# Designing a nanobody against a bacterial endoribonuclease

The target, a bacterial endoribonuclease or one domain of it: MEIVNPPGWAKPLGYNNGVKATGTFLAVAGQVGWDKDSKLVGDDFVKQFAQALQNVVDVVKAAGGKAENIVRLAIFIGSKDEYNASLKALGPEYRRIMGKHFPAMTCLQVAGFVEAGAKVEIEGFAVL

The starting nanobody: QVQLQESGGGLVQAGGSLRLSCAVSGSVSKLYEMGWYRQAPGKQREFVASIDDDGDTDYRDSVKGRFTISRDNAKNTVYLQMNSLKPEDTAVYYCNAYDEFFVLRPGEGGYWGQGTQVTVSS

Here is the predicted structure of the unmutated complex.
Amino acid sequence: MEIVNPPGWAKPLGYNNGVKATGTFLAVAGQVGWDKDSKLVGDDFVKQFAQALQNVVDVVKAAGGKAENIVRLAIFIGSKDEYNASLKALGPEYRRIMGKHFPAMTCLQVAGFVEAGAKVEIEGFAVL
Amino acid sequence: QVQLQESGGGLVQAGGSLRLSCAVSGSVSKLYEMGWYRQAPGKQREFVASIDDDGDTDYRDSVKGRFTISRDNAKNTVYLQMNSLKPEDTAVYYCNAYDEFFVLRPGEGGYWGQGTQVTVSS
């Protein structure tokens, strides 16, 4: 796996501009912050974010991989204000789940989620 | 309130050395990444070097082998040893530090110093 940042670009913080890898492609469906029984872990944004991210990693693990195999995350949030207010709390959760691995990323506010009560949805791509 | 104080700038002849220091004070629980940026007149601020809480470093290509970043976690202080200085290194050098691990945008969050002038004469 190779991290790709164009020379002379601003240093990315919490992501990388590209990830290059060879192997078996694994697409991970969008994960909301629900447990194995499809029940949301409450209404707290940080807890839902951590659970959604853990679910992506758990799918990768079920395929025989680990968090470091993730080449891209797309993060969809319900509120930019809530996300920005939560960054200090999100950091430790991200580090616990992903370590120091920062794939290529998208983070966007969306109008809503199909799952009622969801505050975040995360999809991922891995190369095993 | 968090404050970053740079020191160690000045005037030096080409080929010379300077050591910059930056101490972080105030109410900060943990600093994940500390680093240095620089800005020459009329140019954009550019990355120079960074060091994370585990000691992993990153450098702008043009300073690799000449500059060395280090940190003292107990003192919340970052250092930049600048050797073999060139006139092209002339800039205001800014210390920065992050107490957030997960930041999805360049330059978002974190703390910045006021800068220290480095002038390299030919």

The site combines a helical face of the target (F49, Y83, N84, L87, K88, L90, G91, P92, Y94, R95), strand residues M105 and C107, and loop residues K11, L13, G14, Y15, K100 and F102. The nanobody initially meets the lysines and arginine with acidic side chains, mostly from CDR2, and the nonpolar surface with CDR3.

All structures and binding outcomes here are computed, not measured. Both chains are numbered sequentially, without an antibody numbering scheme. Every swap is in the binder, and each mutant is built on and compared with the running best.

## F102R

Predicted affinity is essentially unchanged, so the starting design stays. The binder's F102 packs against target F49, Y94 and M105, whereas arginine makes a backbone-to-backbone hydrogen bond with target G14. That bond, and the loss of a like-charge approach between binder K30 and target R95, may offset the missing ring.

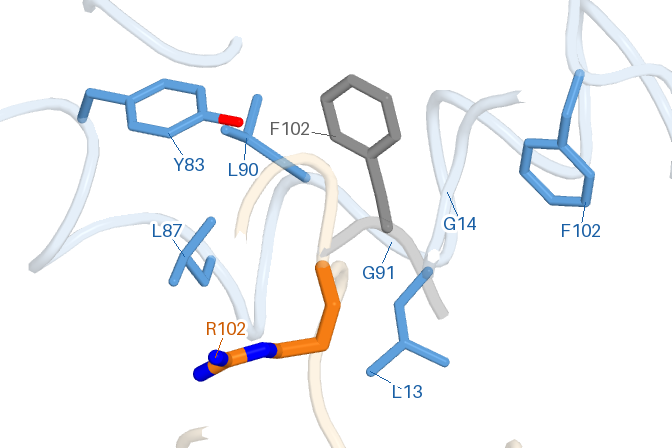
F102R near target G14, Y83 and L87, with the old side chain gray, the new one orange and target residues blue. Here and below, any dashes link polar atoms that lie close in one sampled model; the text counts only contacts that most of the models share.

## D52N/D58Y

This mutant is predicted to bind more weakly. In CDR2, D52 and D58 form salt bridges with target K100 and K11. Neutralizing both plausibly weakens the attraction, but the mutant has no reliable modelled placement to confirm this.

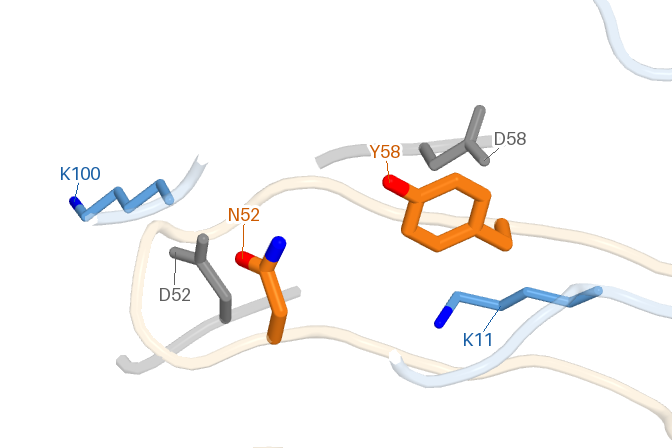
D52N and D58Y with target K11 and K100.

## Y32H/D53V

The calculation disfavors this pair. CDR1's Y32 only grazes target P92 and R95, while D53 forms a salt bridge with R95 that valine cannot. That loss is a plausible cause, though the mutant's position is uncertain and the swaps are not separated.

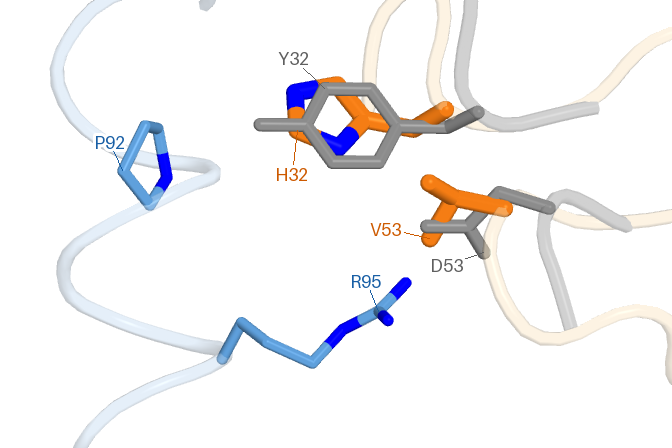
Y32H and D53V with target P92 and R95.

## E33T/E100R

Predicted affinity is lower. E33 pairs with target K11, and CDR3's E100 lies against target K88. The swaps remove two acids and put a positive charge near a lysine, which may be repulsive, but no dependable complex emerges.

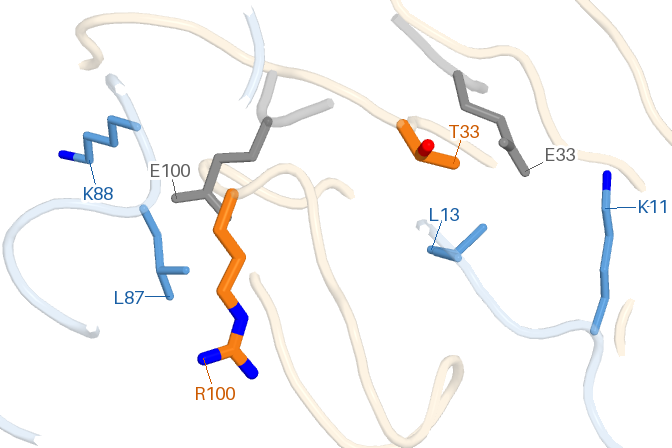
E33T and E100R with target K11, L13, L87 and K88.

## L104Y

This swap is predicted to improve binding and enters the running best. Leucine in CDR3 packs against target Y83 and C107. Tyrosine reaches target Y15, M105, T106 and C107 and hydrogen-bonds to the backbone of Y83. The spot appears to suit a broad ring with a polar tip.

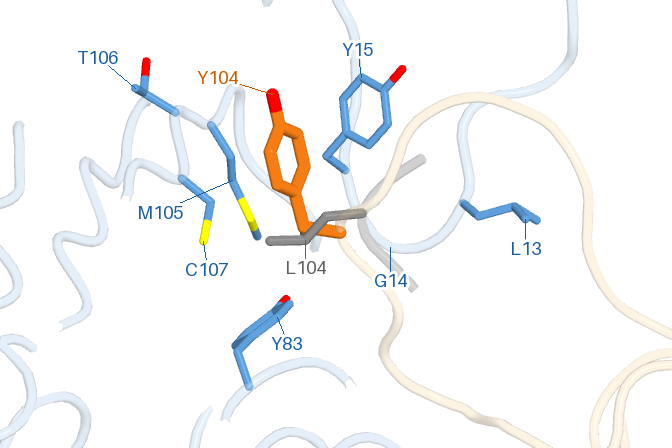
L104Y among target Y15, Y83, M105, T106 and C107.

## E100V

The mutant is predicted to bind worse and is set aside. Valine keeps glutamate's contact with target K88 and adds L87, but the binder's F101 loses target K100, and its F102 loses target F49 and Y83. These losses, or the missing charge, may outweigh the new packing here and elsewhere.

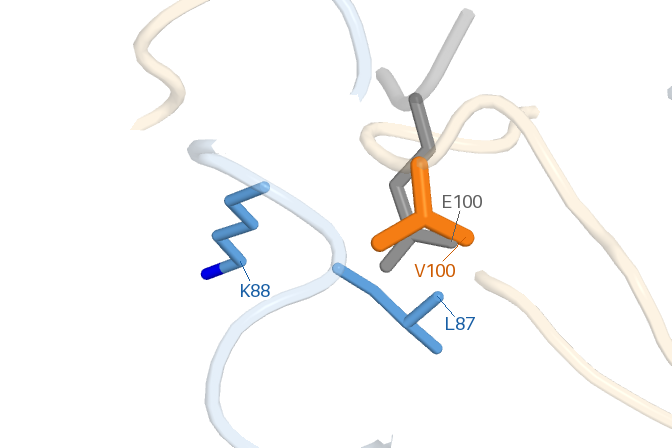
E100V with target L87 and K88.

## E100V/F101D/F102R

Predicted affinity is higher, and all three swaps are carried forward. V100 again touches target L87 and K88. D101 gives up most of phenylalanine's packing but keeps target G91 and forms a salt bridge with R95. R102 retains contact with the target's F102, although it sits near the like-charged K100. Meanwhile, binder V103 settles against target L90, G91 and Y94, where the rings had made some of their contacts.

Neither E100V nor F102R helps alone in the earlier mutants, and F101D is never tested alone, so the gain belongs to the combination, perhaps through repacking of CDR3.

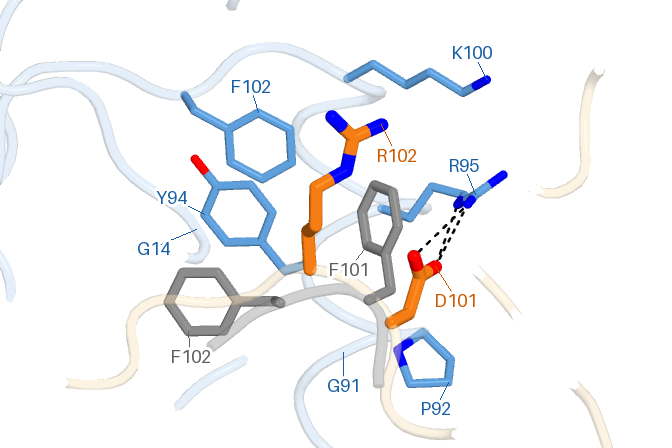
F101D and F102R near target G91, Y94, R95, K100 and F102.

## E33D/D58E

The calculation favors this pair, which joins the running best. Shortening residue 33 removes its salt bridge with target K11. Lengthening residue 58, which by now has no steady contact, creates one with the same lysine. K11 may be better reached from CDR2, although binder R102 also ceases to crowd target K100.

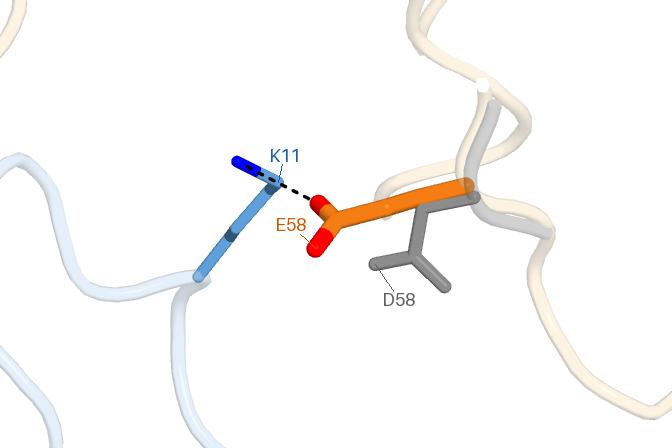
D58E with target K11.

## S50L/V103I

This mutant is predicted to bind more tightly and becomes the running best. Serine 50 only brushes target K11, and leucine brushes K11 and L13. I103 keeps valine's contacts with target L90, G91 and Y94 and adds F49 and L87. Fuller occupation of this hydrophobic pocket is the likelier explanation, though neither swap is isolated.

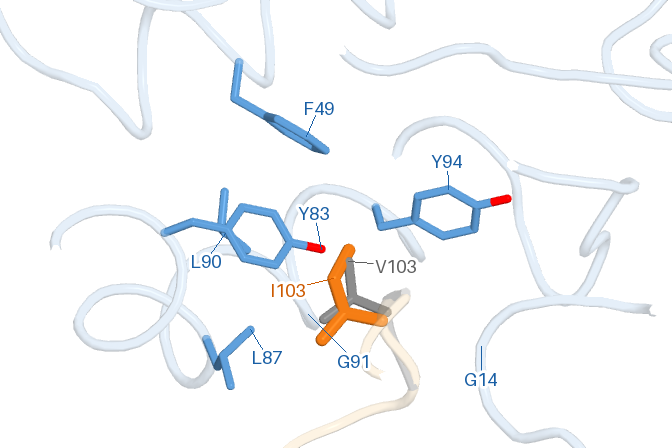
V103I among target F49, L87, L90, G91 and Y94.

## L31I/G109Y

Predicted binding stays about level, and neither swap is kept. Positions 31 in CDR1 and 109 in CDR3 make no lasting target contact before or after, consistent with the lack of effect.

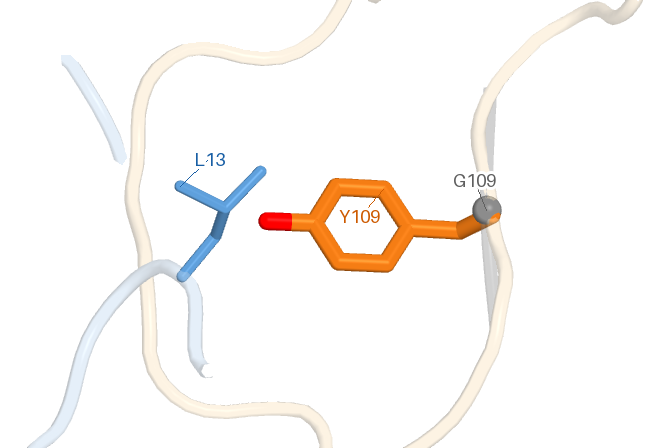
G109Y with target L13.

## D53F/D101K

These swaps are predicted to impair binding. Both aspartates form salt bridges with target R95. F53 finds no stable contact, while K101 packs against target G91, P92 and R95, bringing like charges together. Binder I103 also loses target F49. Packing seems a poor substitute for charge pairing here.

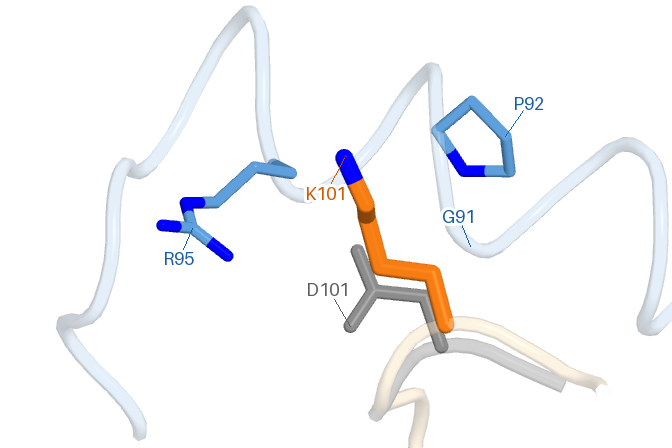
D101K with target G91, P92 and R95.

## Y32V/D53E/Y104G

Predicted affinity falls sharply, and the complex cannot be modelled with confidence. Y32 is peripheral, and E53 preserves the charge facing target R95 while changing its reach. Glycine removes the whole Y104 side chain from target Y15, M105 and C107, making it the leading suspect among the three.

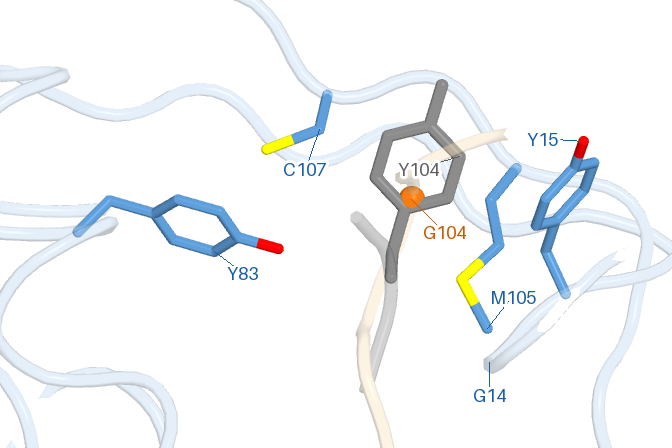
Y104G with target Y15, Y83, M105 and C107.

## D56N/I103T

The mutant is predicted to bind far more weakly, with no trustworthy binding geometry. Asparagine cannot keep D56's salt bridge with target K100, and threonine offers a smaller, polar side chain to the hydrophobic pocket of I103. Either could be costly.

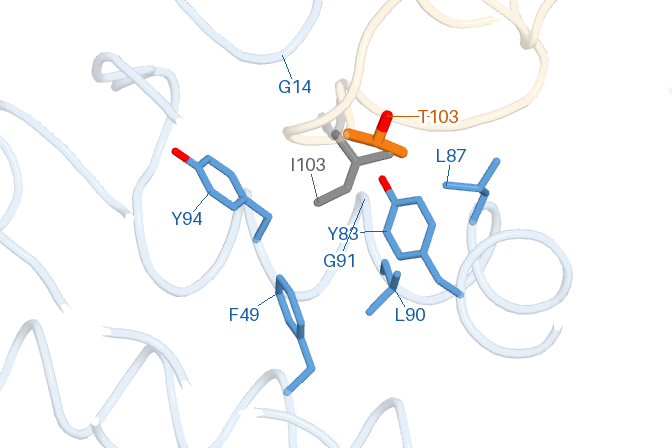
I103T with target F49, L87, L90 and Y94.

## D56Y/Y98F/I103P

The calculation strongly disfavors this mutant. Y56 touches target K100 without a salt bridge, while F98 preserves tyrosine's packing on target L13. P103 keeps target L90 and Y94 but loses F49, L87 and G91. Lost charge pairing and an underfilled pocket may both contribute, and proline also constrains the backbone.

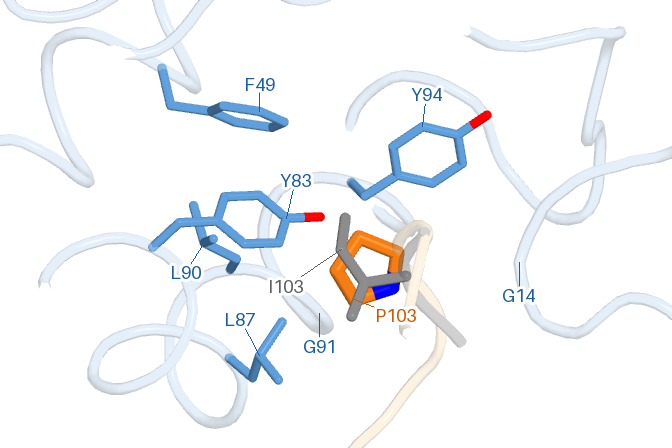
I103P with target F49, L87, L90, G91 and Y94.

## R105G/P106A/G109Y

This mutant is predicted to bind better and takes over as the running best. Binder R105 packs against target L87, whereas G105 and A106 only skim it, and Y109 now takes up that packing. Since Y109 makes no steady contact in the L31I/G109Y mutant, removing the arginine and proline may give it the room or flexibility to reach.

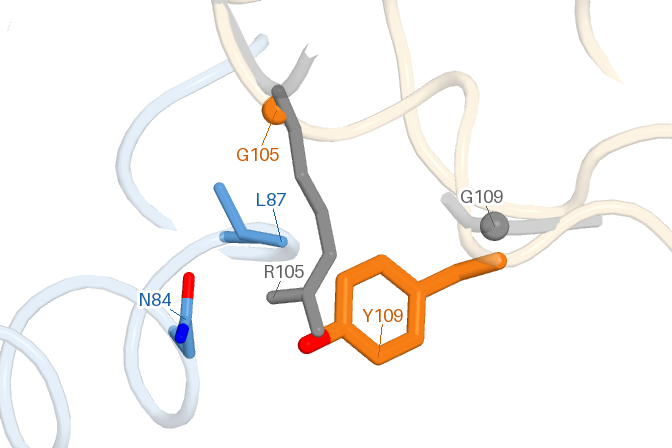
R105G and G109Y with target N84 and L87.

## D54L/D56E/D101N

Predicted affinity is much lower, so the running best stands. D54 bridges target R95 and K100, but leucine merely touches K100. E56, though still acidic, loses its K100 bridge, and N101 contacts target G91 and P92 without pairing with R95. Binder D99 and V100 also leave target K88. A new bridge from D53 to K100 apparently cannot compensate.

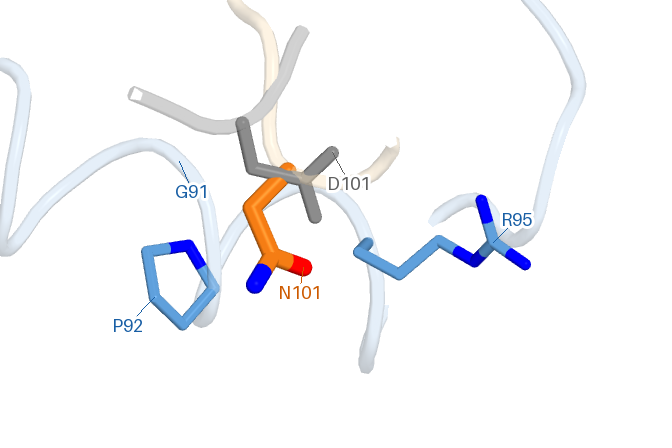
D101N with target G91, P92 and R95.

## The resulting design

The best design overall is the R105G/P106A/G109Y mutant: QVQLQESGGGLVQAGGSLRLSCAVSGSVSKLYDMGWYRQAPGKQREFVALIDDDGDTEYRDSVKGRFTISRDNAKNTVYLQMNSLKPEDTAVYYCNAYDVDRIYGAGEYGYWGQGTQVTVSS

It also carries E33D, S50L, D58E, E100V, F101D, F102R, V103I and L104Y. It is predicted to bind far better than the starting nanobody, with a confidently modelled interface.

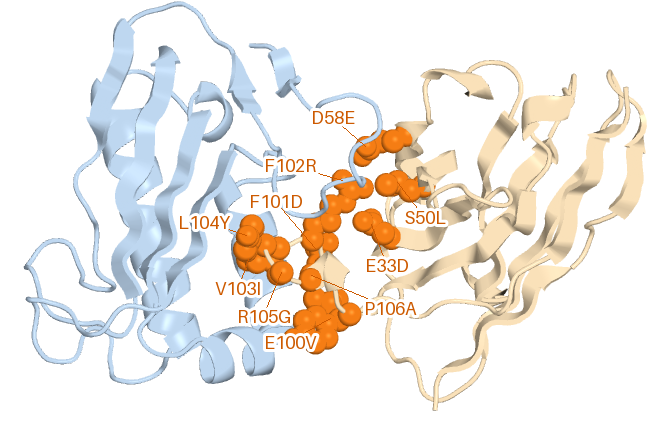
The final complex, with the target pale blue, the binder pale orange and side chains that differ from the start as orange spheres.

## What the target wants

The predictions favor acidic side chains around the target's positive charges: binder D53, D54 and D101 at R95, D52, D54 and D56 at K100, E58 at K11, and D99 at K88. Reach appears to matter as well as charge.

They also favor close nonpolar packing from CDR3. Isoleucine at 103 suits the pocket formed by target F49, L90, G91 and Y94. Tyrosine at 104, the only swap favored on its own, covers target Y15, M105 and C107 and bonds to the Y83 backbone. Binder V100 and Y109 cover target L87, each favored only alongside neighboring swaps, while Y98 and framework F47 rest on target L13 and K11.

The calculations argue against neutralizing the CDR2 acids, placing a positive charge at 101, putting threonine or proline at 103, or stripping the side chain from 104. These warnings all come from combined swaps, so the cost of each alone remains uncertain.